Engineer: The target is a DUF2283 domain-containing protein from Methanobacterium: MVVKEFEIKEHYDPIADSLYIRIIDDYEYLESIDLGENVILDFDKNHVPVALEIVDASRKLNVNPFSLKRIVEVTMQIRIKEETIKLHANLSVPVHNKQLKKPVDITAVNDVDIPQIQTNFATA

The starting nanobody, numbered sequentially along its chain, is: QVQLVESGGGLVQAGGSLRLSCAASGRTSDIRYIGWFRQAPGKERESVAAIHRRVDVPHYADSVKGRFTISRDNSKNTVYLQMNSLKPEDTAVYYCAARLRGETPSLEELYYWGQGTQVTVSS

Co-folded model of the target and the binder:
């Protein structure tokens, strides 16, 4: 199993209610797949996961848009196996005077013949 | 580049209906969101409705909720805004705008804008 590590950045679009998380490095986009649950995964030309979009993010995460504009930390792990794609992410958001951890966990079918890889992502 | 062309604007009496269309061309495969914005004379531009290209979860401003419906036809790269029960306060220039995959965080840098189409609702 190939394991890769990336530093990421996030951007919340309050007009679209969309949270976009991508690696900080430049990459050549190849394609996207829908993981379900309002989550889209982007791949580079080497089939490496490089970005994630969470649609309808405030409702999906039960967090108001003000807090989503002020995310403190994101960690994310994506594991692609022959039959499955697994995503586990944690977002730290401020709510009042506290930080809450908001998990995102998705298991999707790998029906796109993508090489097996594990990719770990964290904000700096 | 993405180009957006709005159509369907016009003059209508209060209580009437209009359907706006926004046709996209160019790098349309990169589009993630298309939305409608409006600007009335003397007011700031405000969002009206938006829809994601891949996920069917539309968003509406409170002032239009229940009266306006946004929809899309991805095969034609076109987004529609059905406007019902129109009020004089809906009078504005309506703009289509699109946000692309992977774009930077500034709102105005994130969105490509159409030329606008005038909607006038007479009392």
């Amino acid at each position: 199993m190939v394991v890769k590590e990336f530093e990421i950045k996030e951007h919340y679009d309050p007009i679209a209610d969309s949270l976009y998380i991508r690696i900080i490095d430049d990459y050549e986009y190849l394609e996207s797949i829908d993981l379900g649950e309002n989550v889209i995964l982007d791949f580079d030309k080497n089939h490496v996961p490089v970005a994630l979009e969470i649609v309808d993010a405030s409702r999906k995460l039960n967090v108001n848009p003000f807090s989503l504009k002020r995310i403190v930390e994101v960690t994310m792990q994506i594991r692609i196996k022959e039959e499955t794609i697994k995503l586990h992410a944690n977002l730290s958001v401020p709510v009042h005077n506290k930080q809450l951890k908001k998990p995102v966990d998705i298991t999707a079918v790998n029906d796109v013949d993508i090489p097996q890889i594990q990719t770990n992502f964290a904000t700096a | 580049q993405v180009q957006l062309v709005e159509s369907g604007g016009g003059l209508v009496q209060a209580g009437g209906s209009l359907r706006l269309s926004c046709a996209a061309s160019g790098r349309t495969s990169d589009i993630r969101y298309i939305g409608w914005f409006r600007q009335a004379p003397g007011k700031e531009r405000e969002s009206v409705a938006a829809i994601h290209r891949r996920v069917d979860v539309p968003h509406y401003a409170d002032s239009v909720k229940g009266r306006f419906t946004i929809s899309r036809d991805n095969s034609k790269n076109t987004v529609y805004l059905q406007m019902n029960s129109l009020k004089p306060e809906d009078t504005a220039v309506y703009y289509c705008a699109a946000r692309l995959r992977g774009e930077t965080p500034s709102l105005e840098e994130l969105y490509y804008w159409g030329q606008g189409t005038q909607v006038t609702v007479s009392s």

Analyst: Every structure and outcome here comes from a computed prediction, and none from a measurement.

Engineer: What does Arg101Asp+Gly102Ser+Leu110Phe, all in the nanobody's CDR3, do to the starting design?

Analyst: Computed binding goes down sharply. Originally, Arg101 rests against the target's Tyr29, the Gly102 backbone hydrogen-bonds to its Tyr20, and Leu110 has no lasting contact. The variant cannot be placed reliably on the target. Reversing a charge or stiffening the loop could be responsible, but the mutations come together, so none can be singled out. The start remains the running best.

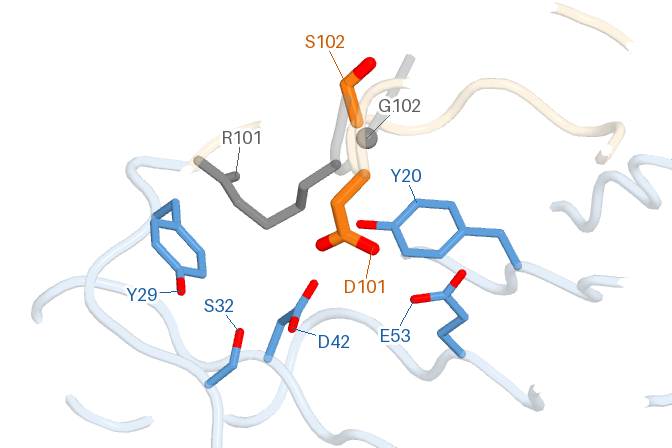
Arg101Asp and Gly102Ser laid onto the earlier pose near the target's Tyr20, Tyr29 and Asp42, with old side chains gray, new ones orange and target residues blue. Dashes in these pictures mark polar contacts in a single prediction; the text counts only contacts that most of the models share.

Engineer: What about Leu107Gly, also in CDR3?

Analyst: It is expected to be a stronger binder and becomes the running best. Leu107 lies against the target's Ile15, whereas glycine only grazes its His11. The nanobody's His52 also loses some contact with target Glu53. These contacts don't explain the gain, though glycine might let the loop settle more comfortably.

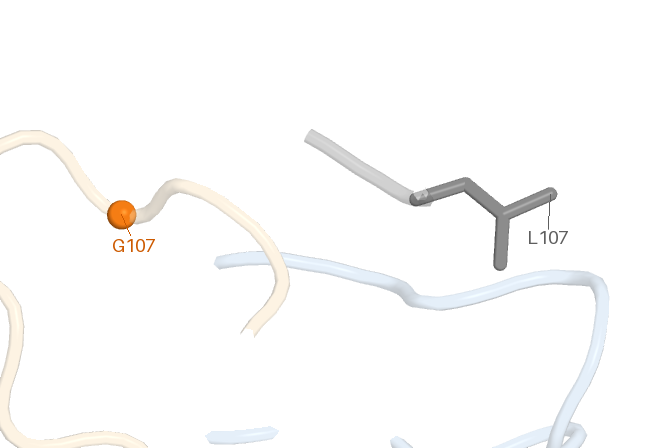
Leu107Gly, with the old binder laid onto the new pose and no target residue close enough to be drawn.

Engineer: Next is Tyr33Arg+Gly102Ala+Ser106Thr, spanning CDR1 and CDR3.

Analyst: The modelled interface deteriorates, so the running best stands. Tyr33 touches the target's Ala16 and Ser18 and hydrogen-bonds to its Glu53, while arginine offers just a salt bridge to Glu53. Position 102 loses its faint touch on target Tyr20, and 106 stays out of contact. The pose shifts, costing the nanobody's Arg32 its hydrogen bond to target Ser32 and its Arg54 a salt bridge to target Asp34. The contacts gained apparently don't compensate.

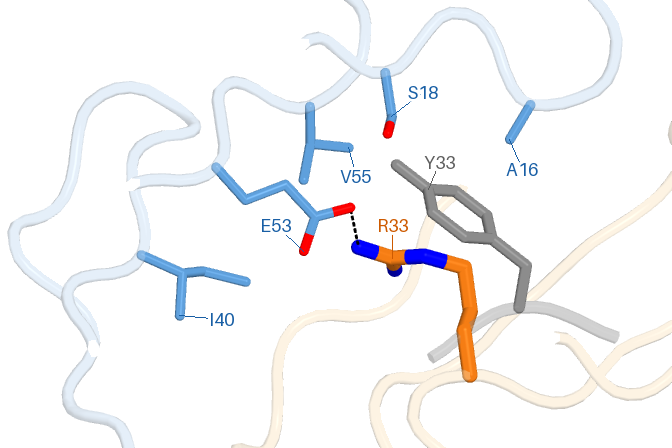
Tyr33Arg beside the target's Ala16, Ser18 and Glu53.

Engineer: And Tyr33Gly+Arg101Met+Gly102Arg, in the same loops?

Analyst: That is predicted to be very harmful and is dropped. It removes the ring that meets the target's Ala16, Ser18 and Glu53, replaces the arginine against its Tyr29, and puts a long side chain near its Tyr20. No dependable pose emerges, and any of the three could be the cause.

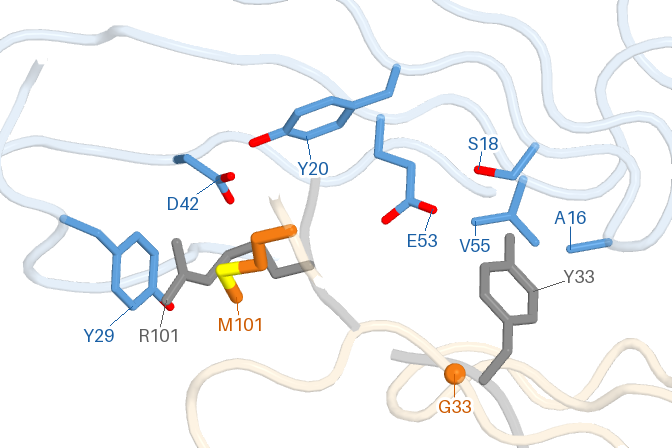
Tyr33Gly and Arg101Met with the target's Ala16, Ser18, Tyr20, Tyr29 and Glu53.

Engineer: How does Arg54Tyr fare in CDR2?

Analyst: It is predicted to be harmless, with no real gain, so the running best keeps arginine. Arg54 hydrogen-bonds to the backbone of the target's Ser32, forms a salt bridge with Asp34 and leans on Ile40. Tyrosine gives up those polar bonds but still covers Ser32 and Ile40, which suggests a ring's surface can stand in for the charge.

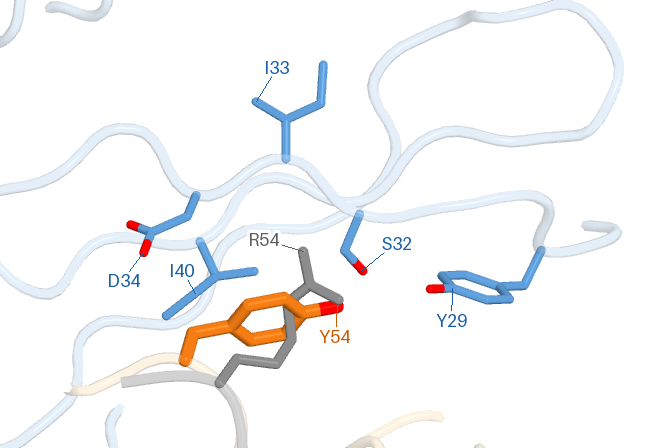
Arg54Tyr near the target's Ser32, Asp34 and Ile40.

Engineer: And Arg54Gln at the same position?

Analyst: It is expected to be a weaker binder and is set aside. Glutamine loses arginine's bonds to the target's Ser32 and Asp34 and only brushes Ile40. Unlike tyrosine, it seems to offer too little nonpolar contact in exchange.

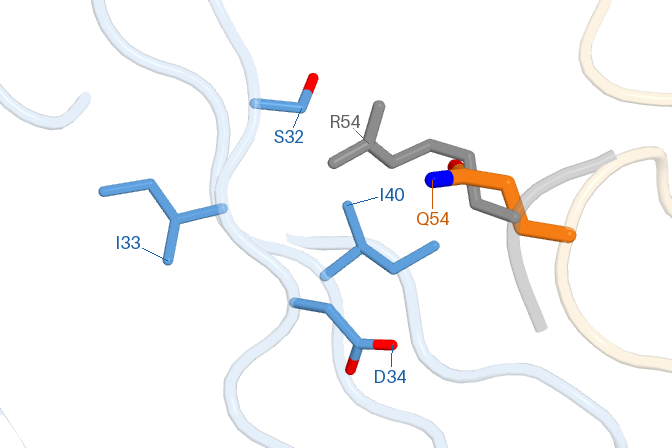
Arg54Gln near the target's Ser32, Asp34 and Ile40.

Engineer: What happens with Val55Pro, next door?

Analyst: It is predicted to diminish binding greatly, so valine stays. The nanobody's Val55 nestles among the target's Asn38, Ile40 and Val55, a largely hydrophobic patch. With proline, the prediction finds no convincing arrangement. Proline restricts the backbone and lacks an amide hydrogen, so it may distort this part of CDR2.

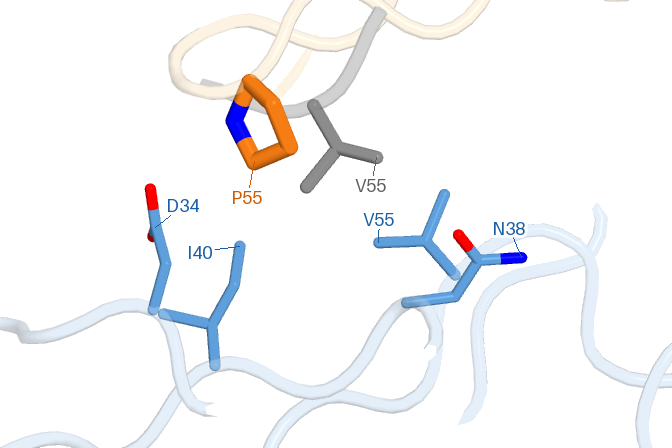
Val55Pro laid onto the earlier pose beside the target's Asn38, Ile40 and Val55.

Engineer: Now His59Ala+Arg101Trp+Tyr111Glu, across CDR2 and CDR3.

Analyst: The modelled interface deteriorates badly, and none of these is kept. Position 59, previously without steady contact, skims the target's Ile15 and Ala16. Tryptophan keeps arginine's contact with target Tyr29 and adds Asp42, but Glu111 loses tyrosine's hydrogen bond to target Asp13. The pose moves, and the nanobody's Arg32 loses its bonds to target Ser32 and Asp42. Adding an acid and removing a base may suit this acidic face poorly.

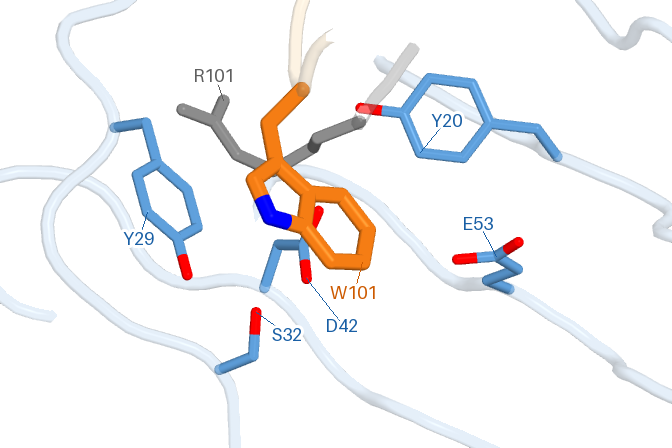
Arg101Trp among the target's Tyr20, Tyr29 and Asp42.

Engineer: What does Arg54Ile do in CDR2?

Analyst: It is predicted to boost binding and becomes the running best. Isoleucine sits against the target's Asp34 and Ile40, without arginine's salt bridge or its hydrogen bond to Ser32. The nanobody's Val57 also loses touch with target Asp56. Taken with tyrosine and glutamine, this suggests that nonpolar contact with Ile40 can replace the polar bonds, and that a compact, branched side chain supplies it best.

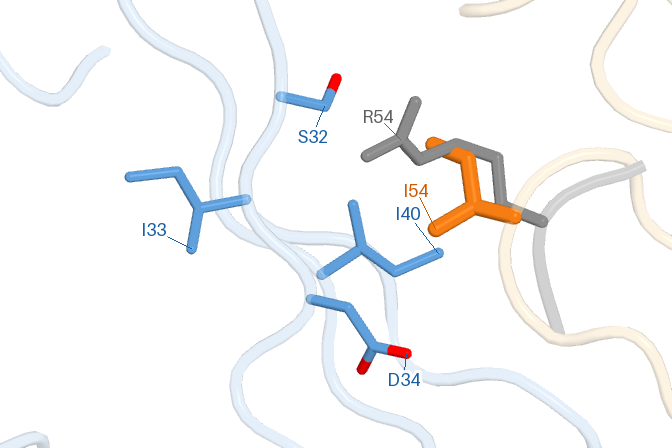
Arg54Ile near the target's Ser32, Asp34 and Ile40.

Engineer: And Leu110Tyr in CDR3?

Analyst: Computed binding goes down, so the running best is unchanged. Leu110 has no steady partner, and tyrosine makes only glancing contact with the target's Ile15. The nanobody's Val57 regains target Asp56, but its Tyr111 stops lying against Asp13 and Ile15. The new ring may disturb its neighbor without taking over the job.

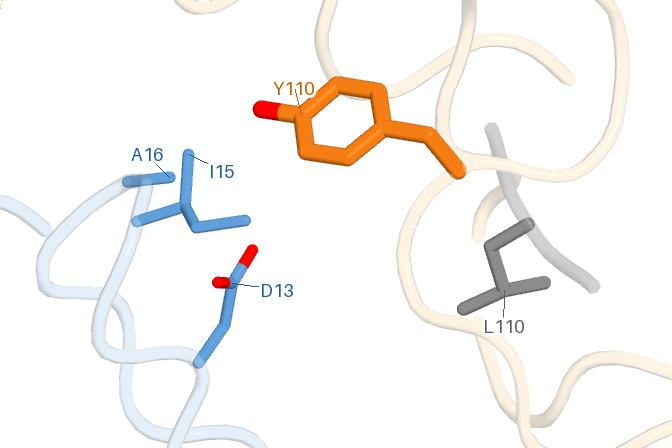
Leu110Tyr near the target's Asp13, Ile15 and Ala16.

Engineer: What about Tyr33Val+Pro105Asp+Leu110Tyr, in CDR1 and CDR3?

Analyst: The modelled interface improves, and all three enter the running best. Val33 keeps tyrosine's contact with the target's Ala16 but gives up its hydrogen bonds to Ser18 and Glu53. Position 105 trades a light touch on target His11 for one on Lys9. Tyr110 now hydrogen-bonds to target Asp13, which Tyr111 releases, and rests against Ile15. The nanobody's Ser47 and Ala50 also close in on Ile15.

Since Leu110Tyr alone is predicted to be harmful, context matters. A smaller residue 33 may let this side approach more closely, but its effect can't be separated from that of Asp105.

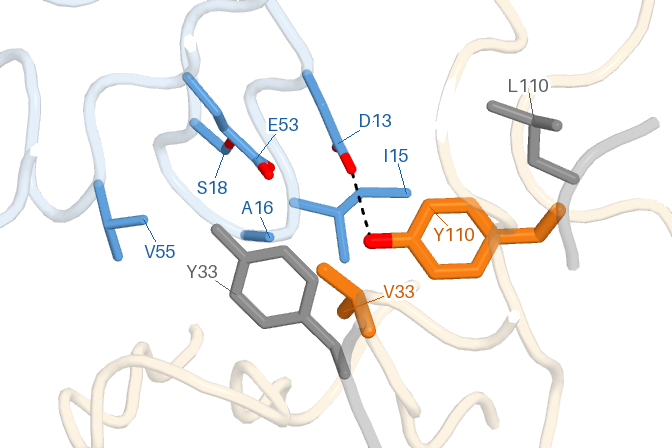
Tyr33Val and Leu110Tyr around the target's Asp13, Ile15, Ala16, Ser18 and Glu53.

Engineer: Next comes His52Arg+Val55Leu+Glu109Ser, in CDR2 and CDR3.

Analyst: It is expected to be a far weaker binder and is discarded. In the running best, His52 hydrogen-bonds to the target's Glu53 and touches its Val55, the nanobody's Val55 fills the patch by target Ile40, and Glu109 hydrogen-bonds to target His11. The variant has no trustworthy pose. Larger side chains may crowd CDR2, though that is only a guess.

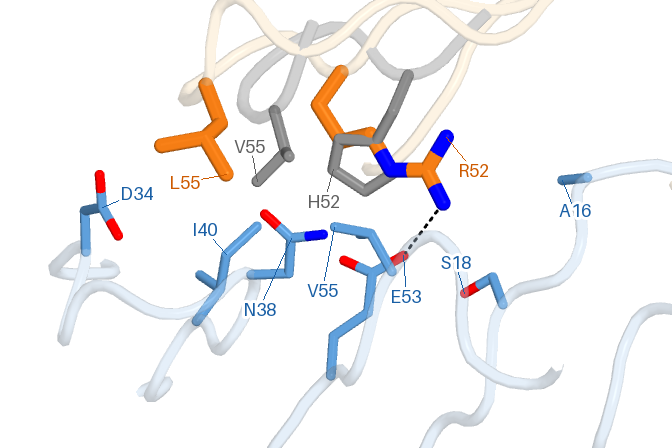
His52Arg and Val55Leu near the target's Asn38, Ile40, Glu53 and Val55.

Engineer: How does Leu100Gly+Glu103Asp+Thr104Ser, all in CDR3, compare?

Analyst: Computed binding goes up, making this the running best. Position 100 has no steady contact either way. Asp103 forms a salt bridge with the target's Arg22, which glutamate does not. Ser104 gives up threonine's contacts with target Lys9, His11, Tyr20 and Arg22, and the nanobody's Gly102 loses its backbone hydrogen bond to Tyr20. The new charge pair may outweigh those losses, or the loop may simply fit better; no mutation is isolated.

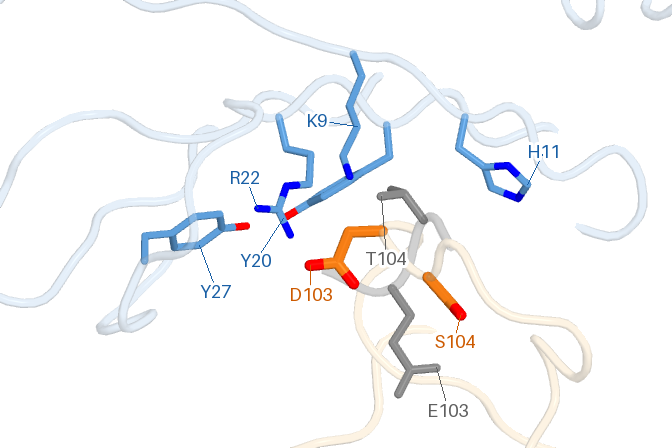
Thr104Ser and Glu103Asp beside the target's Lys9, His11, Tyr20 and Arg22.

Engineer: What does Arg99Phe do in that loop?

Analyst: It is predicted to be severely harmful, so arginine stays. Arg99 forms salt bridges with the target's Asp13 and Glu53. Phenylalanine still touches Asp13 but can balance neither charge. Despite some new contacts elsewhere, the nanobody's Arg32 also loses its bonds to target Ser32 and Asp42. Arg99 therefore looks like an anchor that holds other contacts in place.

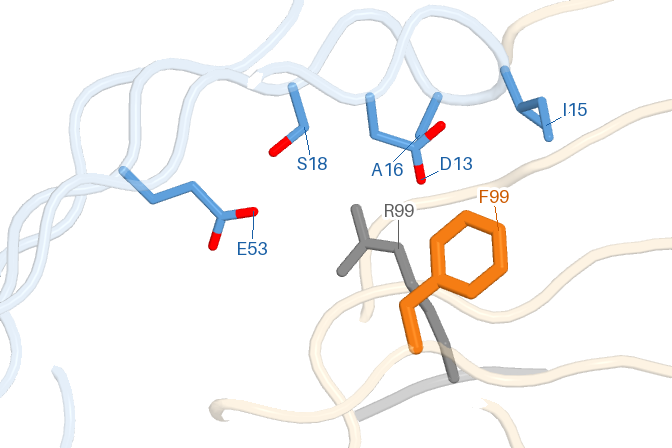
Arg99Phe near the target's Asp13, Ser18 and Glu53.

Engineer: And Val33Gly in CDR1?

Analyst: Computed binding goes down steeply, and valine is retained. Val33 touches the target's Ala16, while glycine reaches nothing. The nanobody's Tyr110 also loses its hydrogen bond to target Asp13, and Arg99 loses some contact there. Valine probably fills a space and supports its neighbors, so shrinking this position has a limit.

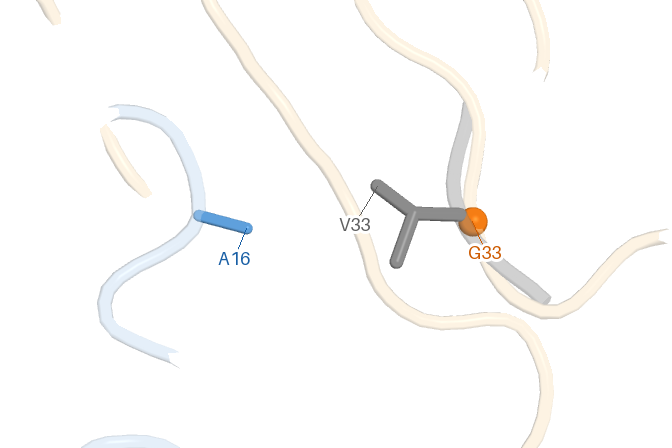
Val33Gly beside the target's Ala16.

Engineer: What about His52Ser in CDR2?

Analyst: The modelled interface is about as good as before, and the running best keeps histidine. Serine loses the hydrogen bond to the target's Glu53 and the contact with its Val55, and just grazes Ile40. Those interactions seem dispensable, perhaps because the nanobody's Arg32 and Arg99 already pair with Glu53.

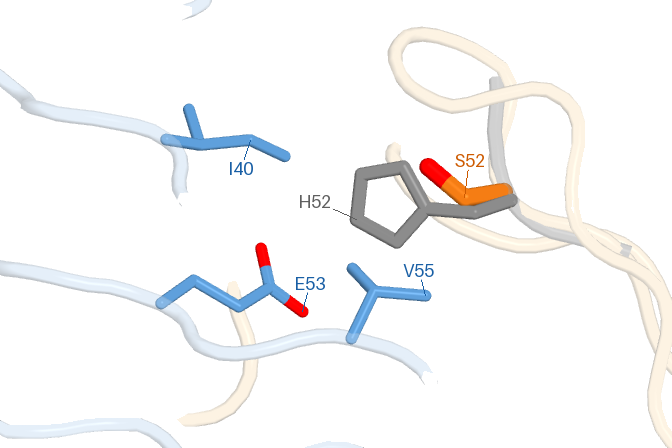
His52Ser near the target's Ile40, Glu53 and Val55.

Engineer: And Glu109Gly in CDR3?

Analyst: Computed binding is essentially unchanged, so the running best stands. Glu109 hydrogen-bonds to the target's His11 but also sits against the like-charged Asp13. Glycine contacts neither, so the lost bond and the relieved repulsion may cancel.

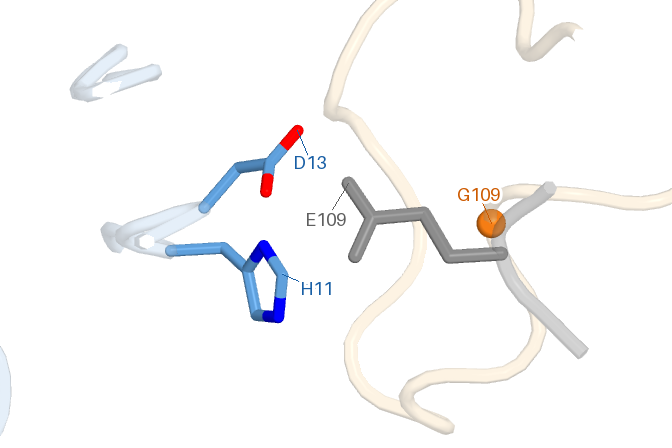
Glu109Gly near the target's His11 and Asp13.

Engineer: Which design comes out best overall?

Analyst: The one carrying Tyr33Val+Arg54Ile+Leu100Gly+Glu103Asp+Thr104Ser+Pro105Asp+Leu107Gly+Leu110Tyr. It is expected to be a much stronger binder than the start, and its interface is confidently predicted.

Its sequence is: QVQLVESGGGLVQAGGSLRLSCAASGRTSDIRVIGWFRQAPGKERESVAAIHRIVDVPHYADSVKGRFTISRDNSKNTVYLQMNSLKPEDTAVYYCAARGRGDSDSGEEYYYWGQGTQVTVSS

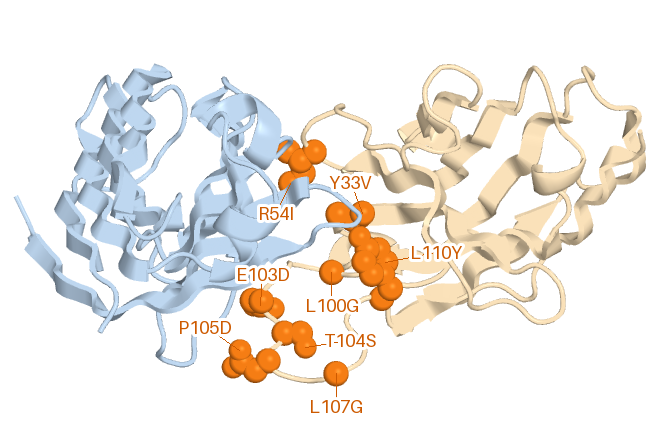
The whole final complex, with the target pale blue, the binder pale orange and side chains that differ from the start as orange spheres.

Engineer: So what does this target want from a binder?

Analyst: The predictions favor positive charge against its acidic center. The nanobody's Arg99 pairs with target Asp13 and Glu53, and its Arg32 with Asp42 and Glu53, although Arg32 is never mutated here. At the basic edge they favor acids, with Asp103 facing target Arg22 and Asp105 facing Lys9, though both arrive with other mutations.

They also favor compact hydrophobic side chains: Ile54 and Val55 over the target's Ile40 patch, and Val33 against its Ala16. The nanobody's Phe37, Ser47, Ala50 and Tyr110 surround target Ile15, with that tyrosine also bonding to Asp13 when its surroundings allow. Positions 52 and 109 each tolerate a smaller residue, and glycine is preferred to leucine at 107.

The predictions argue against trading the charge at 99 for a ring, and against glycine at 33, glutamine at 54 and proline at 55. Positions 101 and 102, by the target's Tyr20 and Tyr29, call for caution: every variant altering them is predicted to diminish binding, though always alongside other mutations.